Nanobody design against Bacillus subtilis YhfW

The target is the Rieske domain of the putative Rieske 2Fe-2S iron-sulfur protein YhfW: KPDVQFEDISPGEGKAVTINGRRAGAFRDETGCLHLVDTTCTHLGCEVEWNDSEHTWDCPCHGSRFKPSGEVVEGPAIKPLKQIDLD

The starting nanobody, numbered sequentially rather than by an antibody scheme: QVQLVESGGGVVQPGRSLRLSCAASGSSSGLKYMGWYRQAPGKQRELVASIYVRYGRTNYADSVKGRFTISRDNSKNTMYLQMNSLKPEDTAVYYCYAASKRGLYYGSYRYYDYWGQGTQVTVSS

Modelled complex:
Amino acid sequence: KPDVQFEDISPGEGKAVTINGRRAGAFRDETGCLHLVDTTCTHLGCEVEWNDSEHTWDCPCHGSRFKPSGEVVEGPAIKPLKQIDLD
Amino acid sequence: QVQLVESGGGVVQPGRSLRLSCAASGSSSGLKYMGWYRQAPGKQRELVASIYVRYGRTNYADSVKGRFTISRDNSKNTMYLQMNSLKPEDTAVYYCYAASKRGLYYGSYRYYDYWGQGTQVTVSS
């Protein structure tokens, strides 16, 4: 419900969040930095889900998979997840 | 690095007001997002209110809408939380939070975040 809740995200963990009323994903890397991505799959727009076992964002619709920072790992998507700018 | 210092907490009766301040110091030029979180004993920390630095967009938890107002003074690098019509359920330690953008890193934006030490707000008769 809150717009952003970062305190529950440990290094190596990704979590679905809401930013500016839009669905998003937050990943905290091992240096403690947050990476914020739009969880809209770039293939056909399904919401991706965090896969804690593989450390990927996985699209349940057609099997696209993305690195924590949004880069494509497995198609059919060919474009990375959009980066969220907190501006 | 950014340091956040909260002030303005205290003990007040139900229905009264308090104003919290959070002063940001250090390398604060990259701050993009600031917020107030609170944690009551035995509960998880929750977002109370947030503000985006550039365009000033604010967000509030449903439990405080219409009673609390977040604001920021850019000239003083200070964020405020005006808390009106306080209720016993607002009793908690209130924490200042900030996120700073460090630019692109391997094709993605990185954010460093920072927490203050907290200030106690107690609402009781």

All structures and binding outcomes described here are computed, not measured.

Round 1. The changes are p.Tyr52Phe in CDR2 and p.Tyr111Ile in CDR3. Tyr52 hydrogen-bonds to target Asp3 and Asn20 and lies against Asn20 and Leu86. Tyr111 pairs its backbone with target Leu34, rests on Leu36 and Leu86, and hydrogen-bonds to the backbone of Ile84 and Leu86. Predicted affinity falls, so the starting design remains the incumbent. Both new residues keep the packing, and Ile111 keeps the backbone pairing, but the side-chain hydrogen bonds disappear. The cost could come from either position.

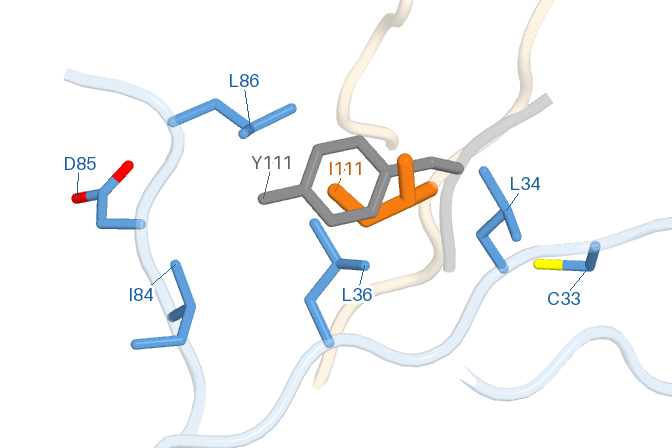
The p.Tyr111Ile change near target Leu34, Leu36, Ile84 and Leu86, with the old side chain gray, the new one orange and target residues blue. These views use one predicted model apiece and draw its polar contacts as dashes; the discussion ignores those that don't recur across predictions.

Round 2. With p.Tyr111Lys, a flexible, charged chain replaces the ring lying on target Leu36 and Leu86. The calculation strongly disfavors it and finds no reliable binding mode. A positive charge probably suits this leucine surface poorly.

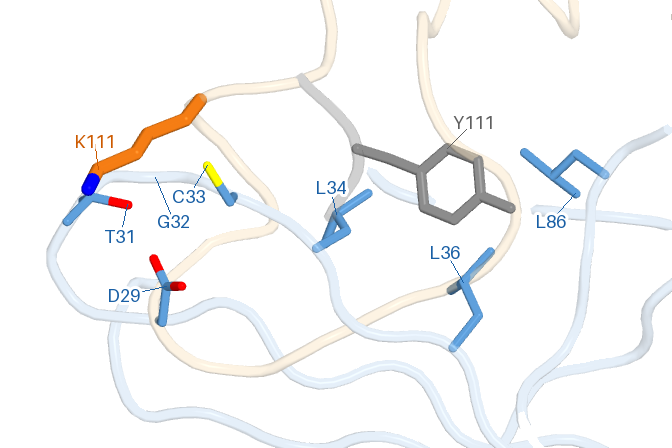
The p.Tyr111Lys variant laid onto the earlier pose, with target Leu34, Leu36 and Leu86.

Round 3. In CDR3, p.Tyr112Arg replaces a ring that rests against target Cys33. The modelled interface improves, and this design becomes the incumbent. Arg112 hydrogen-bonds to the backbone of target Thr31, suggesting that a long hydrogen-bond donor serves this loop better than a ring.

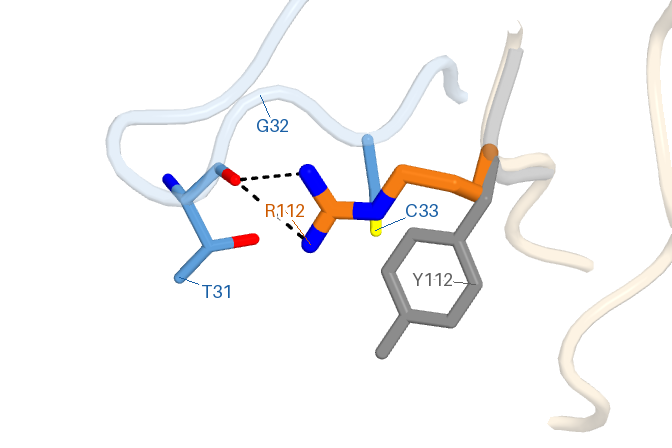
The p.Tyr112Arg change beside target Thr31, Gly32 and Cys33.

Round 4. The change p.Arg110Asn shortens and neutralizes a CDR3 side chain that lies along target Cys33 and His35. Predicted affinity falls sharply, and the complex cannot be placed with confidence. Asparagine likely lacks the reach to cover these residues, and it offers no charge to the nearby target Asp29.

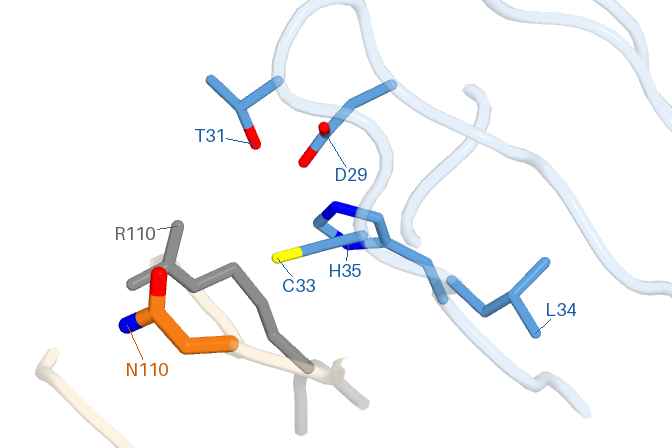
The p.Arg110Asn variant laid onto the earlier pose, with target Asp29, Cys33 and His35.

Round 5. Next, p.Tyr111Val puts a small branched side chain where the ring meets target Leu36 and Leu86. The predicted effect is strongly negative. Val111 still touches both leucines and pairs with target Leu34, but the hydrogen bonds to the Ile84 and Leu86 backbone are gone, and other contacts shift. Hydrophobicity alone seems insufficient, perhaps because valine fills too little space.

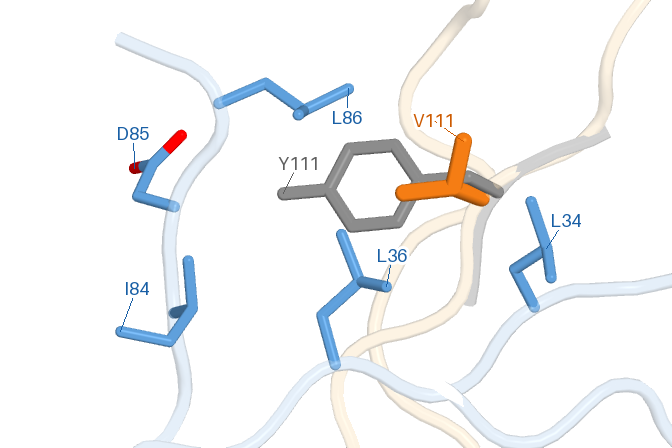
The p.Tyr111Val change among target Leu34, Leu36, Ile84 and Leu86.

Round 6. This round combines p.Tyr52Phe with p.Lys101His and p.Asp113Gln in CDR3. In the incumbent, Tyr52 touches target Asn20, Leu86 and Asp87, while Lys101 and Asp113 form salt bridges with target Asp85 and Arg28, respectively. The set is computed to be very unfavorable, with no dependable pose. Losing both charge pairs is a plausible cause, though no change is tested alone.

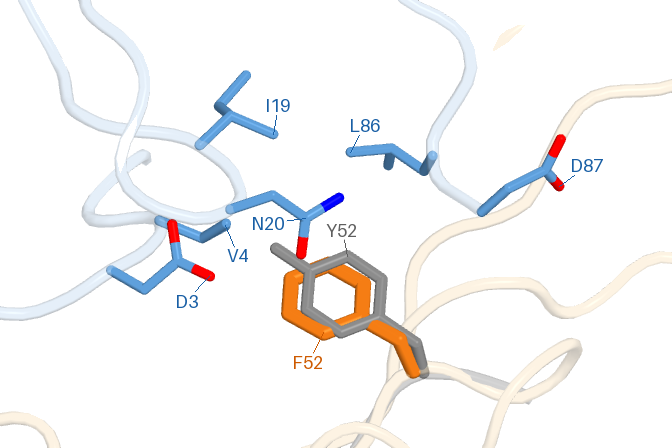
The p.Tyr52Phe change, with the variant laid onto the earlier pose near target Asn20, Leu86 and Asp87.

Round 7. Three rings are replaced: p.Tyr33Asn in CDR1, p.Tyr55Leu in CDR2 and p.Tyr111Gly. Tyr33 contacts target Val4, Tyr55 contacts target Asp87, and Tyr111 covers the leucine patch. The modelled interface deteriorates badly, leaving no trustworthy arrangement. Given round 5, emptying position 111 may be enough to explain this, but the other changes could contribute.

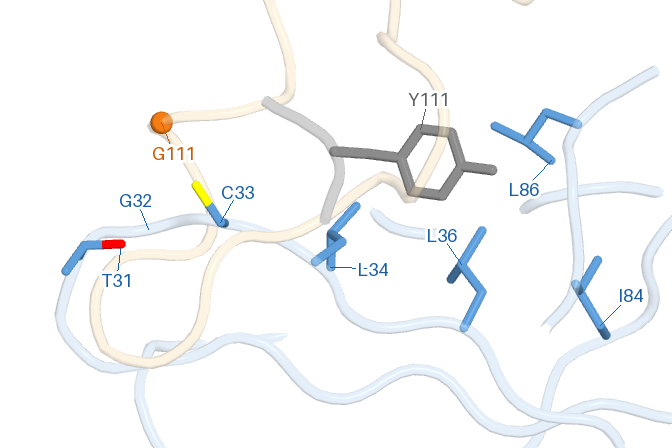
The p.Tyr111Gly change, with the variant laid onto the earlier pose near target Leu34, Leu36 and Leu86.

Round 8. The CDR3 change p.Tyr109Lys affects a residue that lies across target Gln83 and Asp85 and hydrogen-bonds to Gln83 through its backbone. Predicted affinity falls steeply, and the binding mode becomes uncertain. Although lysine could in principle pair with the aspartate, the flat surface of a ring appears to matter more.

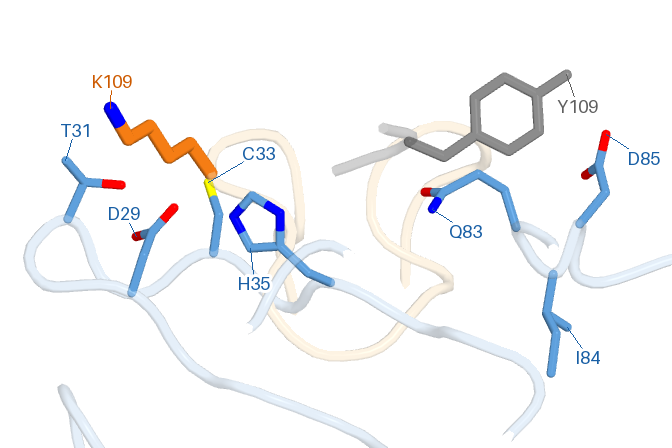
The p.Tyr109Lys variant laid onto the earlier pose, with target Gln83, Ile84 and Asp85.

Round 9. With p.Tyr105Gly, CDR3 loses a ring that only grazes target His35. Predicted affinity is essentially unchanged, and the incumbent stays. Gly105 makes no persistent contact. Binder Ser108 loses a hydrogen bond to target His35 while binder Gly107 gains one to target Gln83, so small rearrangements may cancel out.

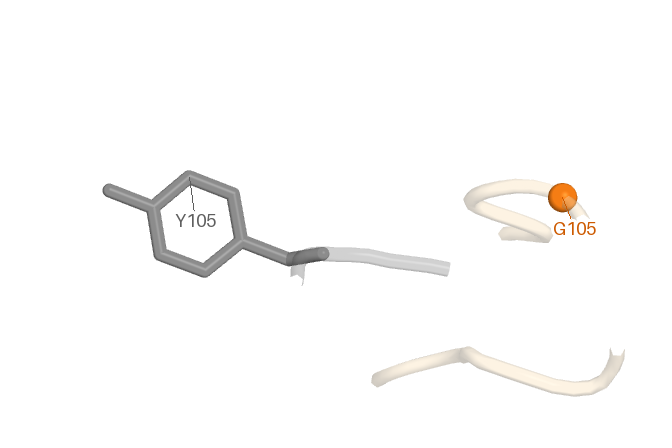
The p.Tyr105Gly change, with the old binder laid onto the new pose and no target residue close enough to draw.

Round 10. CDR3 receives p.Ala99Leu, p.Lys101Thr and p.Tyr105Pro. Ala99 and Tyr105 just brush target Leu86 and His35, respectively, and Lys101 forms a salt bridge with target Asp85. The combination is heavily disfavored by the calculation, which settles on no convincing complex. The lost charge, crowding by leucine or a loop constrained by proline could each be responsible.

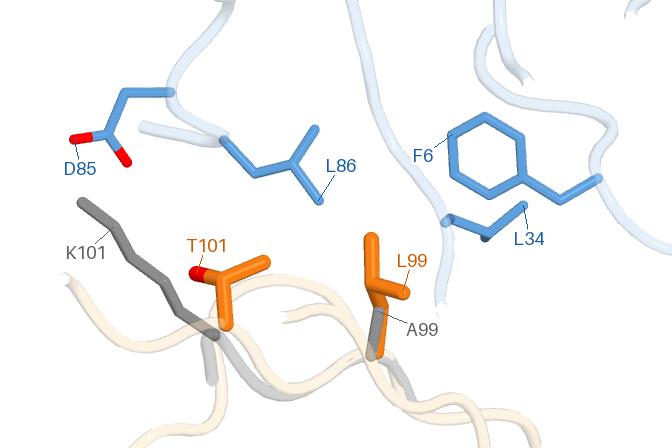
The p.Ala99Leu and p.Lys101Thr changes, with the variant laid onto the earlier pose near target Phe6, Leu34, Asp85 and Leu86.

Round 11. In p.Tyr109Asp, a short acid replaces the ring over target Gln83 and Asp85. The predicted effect is severely negative, with no credible pose. Repulsion from target Asp85 may play a part, but lysine fares badly too, which points to the missing ring as the shared cause.

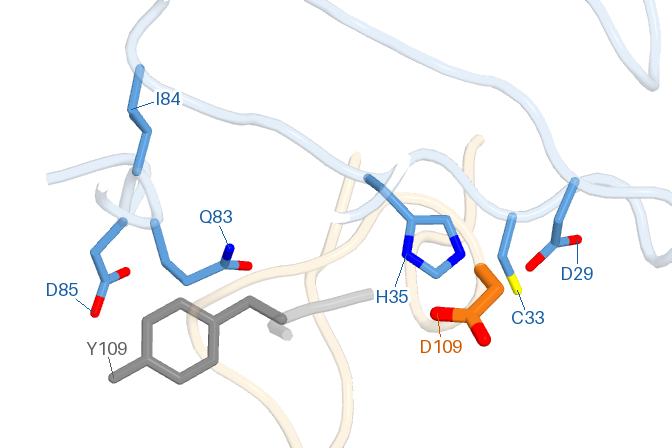
The p.Tyr109Asp variant laid onto the earlier pose, with target Gln83, Ile84 and Asp85.

Round 12. The CDR1 change p.Lys32Leu removes a lysine that forms salt bridges with target Asp85 and Asp87 and touches Leu86. The modelled interface deteriorates. Leu32 sits against target Leu86 and Asp87, but binder Tyr52 and Tyr55 lose contact with Asp87. Nonpolar packing apparently cannot replace charge pairing at this acidic chain end.

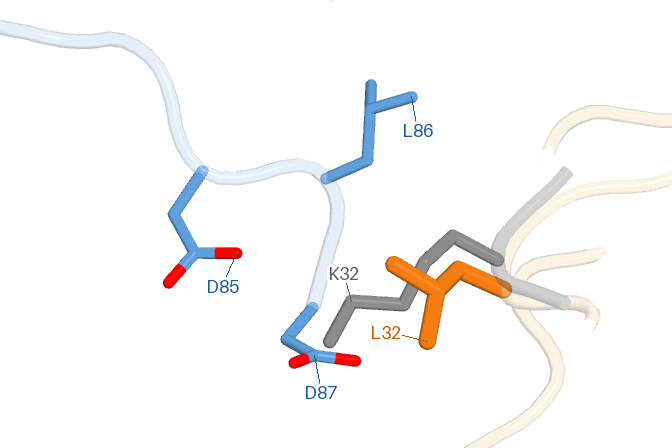
The p.Lys32Leu change beside target Asp85, Leu86 and Asp87.

Round 13. Together, p.Tyr109Phe and p.Tyr111Phe remove the hydroxyls from the rings on target Gln83 and Asp85 and on target Leu36 and Leu86. Predicted affinity rises, and the pair joins Arg112 in the new incumbent. Both residues keep their backbone hydrogen bonds, and Phe111 now also touches target Asp85. The hydrogen bonds from Tyr111 to the Ile84 and Leu86 backbone thus look dispensable, so the earlier losses there more likely reflect the missing ring. Which change brings the gain is unresolved.

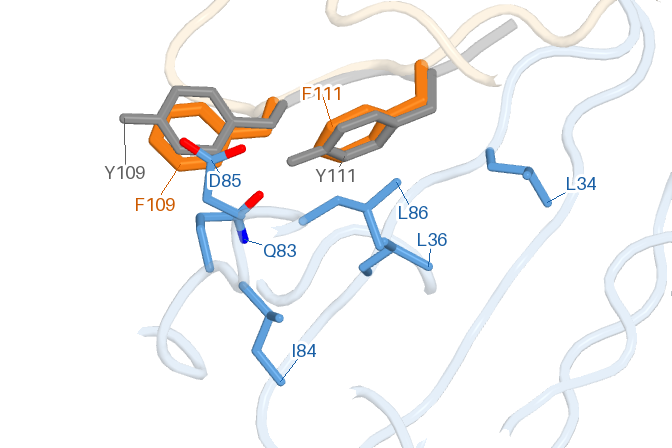
The p.Tyr109Phe and p.Tyr111Phe changes with target Leu34, Leu36, Gln83, Asp85 and Leu86.

Round 14. The changes are p.Arg57Tyr and p.Asn59Lys in CDR2, plus p.Phe111Ala. Arg57 hydrogen-bonds to target Asn20, Asn59 does so to target Asp3, and Phe111 rests on target Leu36, Asp85 and Leu86. The result is computed to be highly unfavorable, and the pose is no longer well defined. This fits the need for a ring at 111, although the CDR2 changes may share the blame.

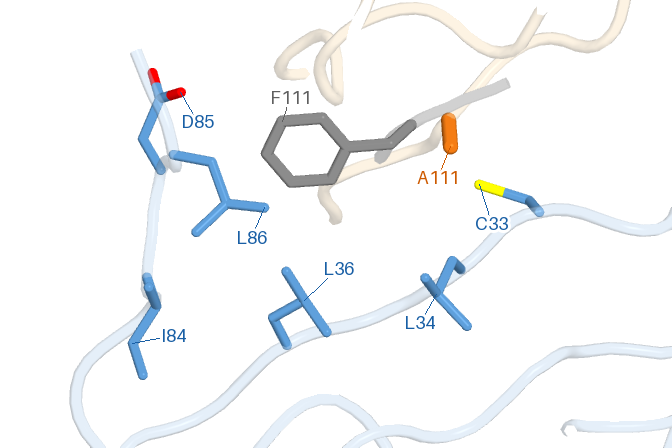
The p.Phe111Ala change among target Leu34, Leu36, Asp85 and Leu86.

Round 15. Here p.Arg57Val accompanies p.Arg102Glu and p.Tyr105Gly in CDR3. Arg57 hydrogen-bonds to the side chain and backbone of target Asn20, while Arg102 and Tyr105 have no lasting target contact. The calculation favors the trio, and all three enter the incumbent. Val57 only skims target Asn20, Glu102 just reaches target Cys33, and Gly105 has no stable partner. These contacts do not explain the gain, but they suggest that the Arg57 hydrogen bonds are expendable.

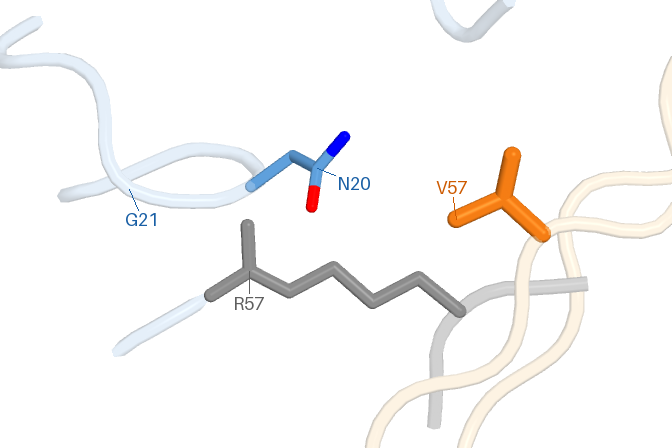
The p.Arg57Val change near target Asn20 and Gly21.

Round 16. The change p.Tyr55Ser shrinks a residue lying against target Asp87, and p.Ser100Ala alters a CDR3 residue with no regular target contact. The predicted effect is about neutral, so neither is kept. Ser55 hydrogen-bonds to the backbone of target Asp87, while binder Arg54 loses its salt bridge to that residue, possibly an even trade.

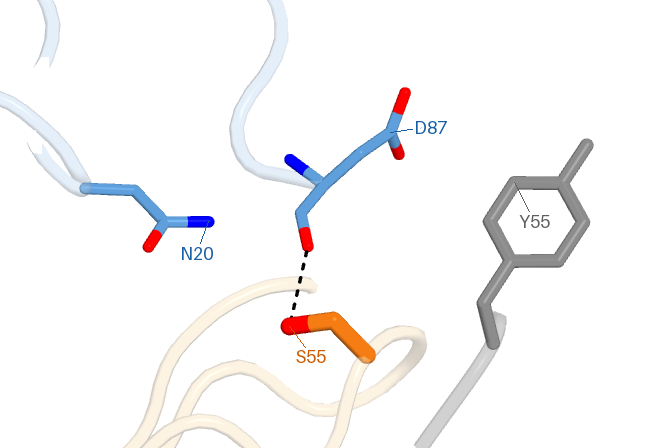
The p.Tyr55Ser change with target Asn20 and Asp87.

The best design is the incumbent from round 15, carrying p.Arg57Val, p.Arg102Glu, p.Tyr105Gly, p.Tyr109Phe, p.Tyr111Phe and p.Tyr112Arg. Its predicted affinity is far above that of the starting design, and its interface is modelled with confidence.

Final sequence: QVQLVESGGGVVQPGRSLRLSCAASGSSSGLKYMGWYRQAPGKQRELVASIYVRYGVTNYADSVKGRFTISRDNSKNTMYLQMNSLKPEDTAVYYCYAASKEGLGYGSFRFRDYWGQGTQVTVSS

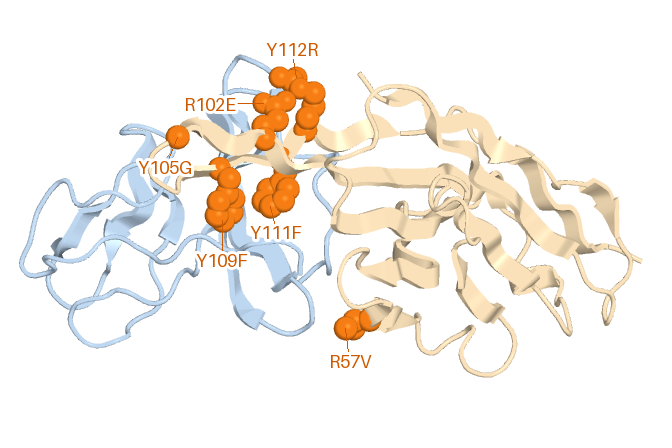
The final complex, with the target pale blue, the binder pale orange and side chains that differ from the start as orange spheres.

The predictions favor an interface centered on binder positions 109 to 113. Position 111 pairs its backbone with target Leu34 and prefers an aromatic ring over Leu36 and Leu86. Position 109 prefers another ring across target Gln83 to Asp85, and phenylalanine at both is favored over tyrosine at both. Arginine suits position 110, where in the final model it meets target Asp29, Thr31, Cys33 and His35, and position 112, where it reaches the backbone of target Thr31.

Around this core, the calculations favor complementary charges. Binder Lys32 pairs with target Asp85 and Asp87. Binder Lys101 and Asp113 pair with target Asp85 and Arg28, though they are changed only in combinations. Binder positions 55, 57, 100, 102 and 105 appear more tolerant. The changes to avoid, by these predictions, are small or charged side chains at 111, either charge at 109, a short neutral residue at 110 and loss of the positive charge at 32.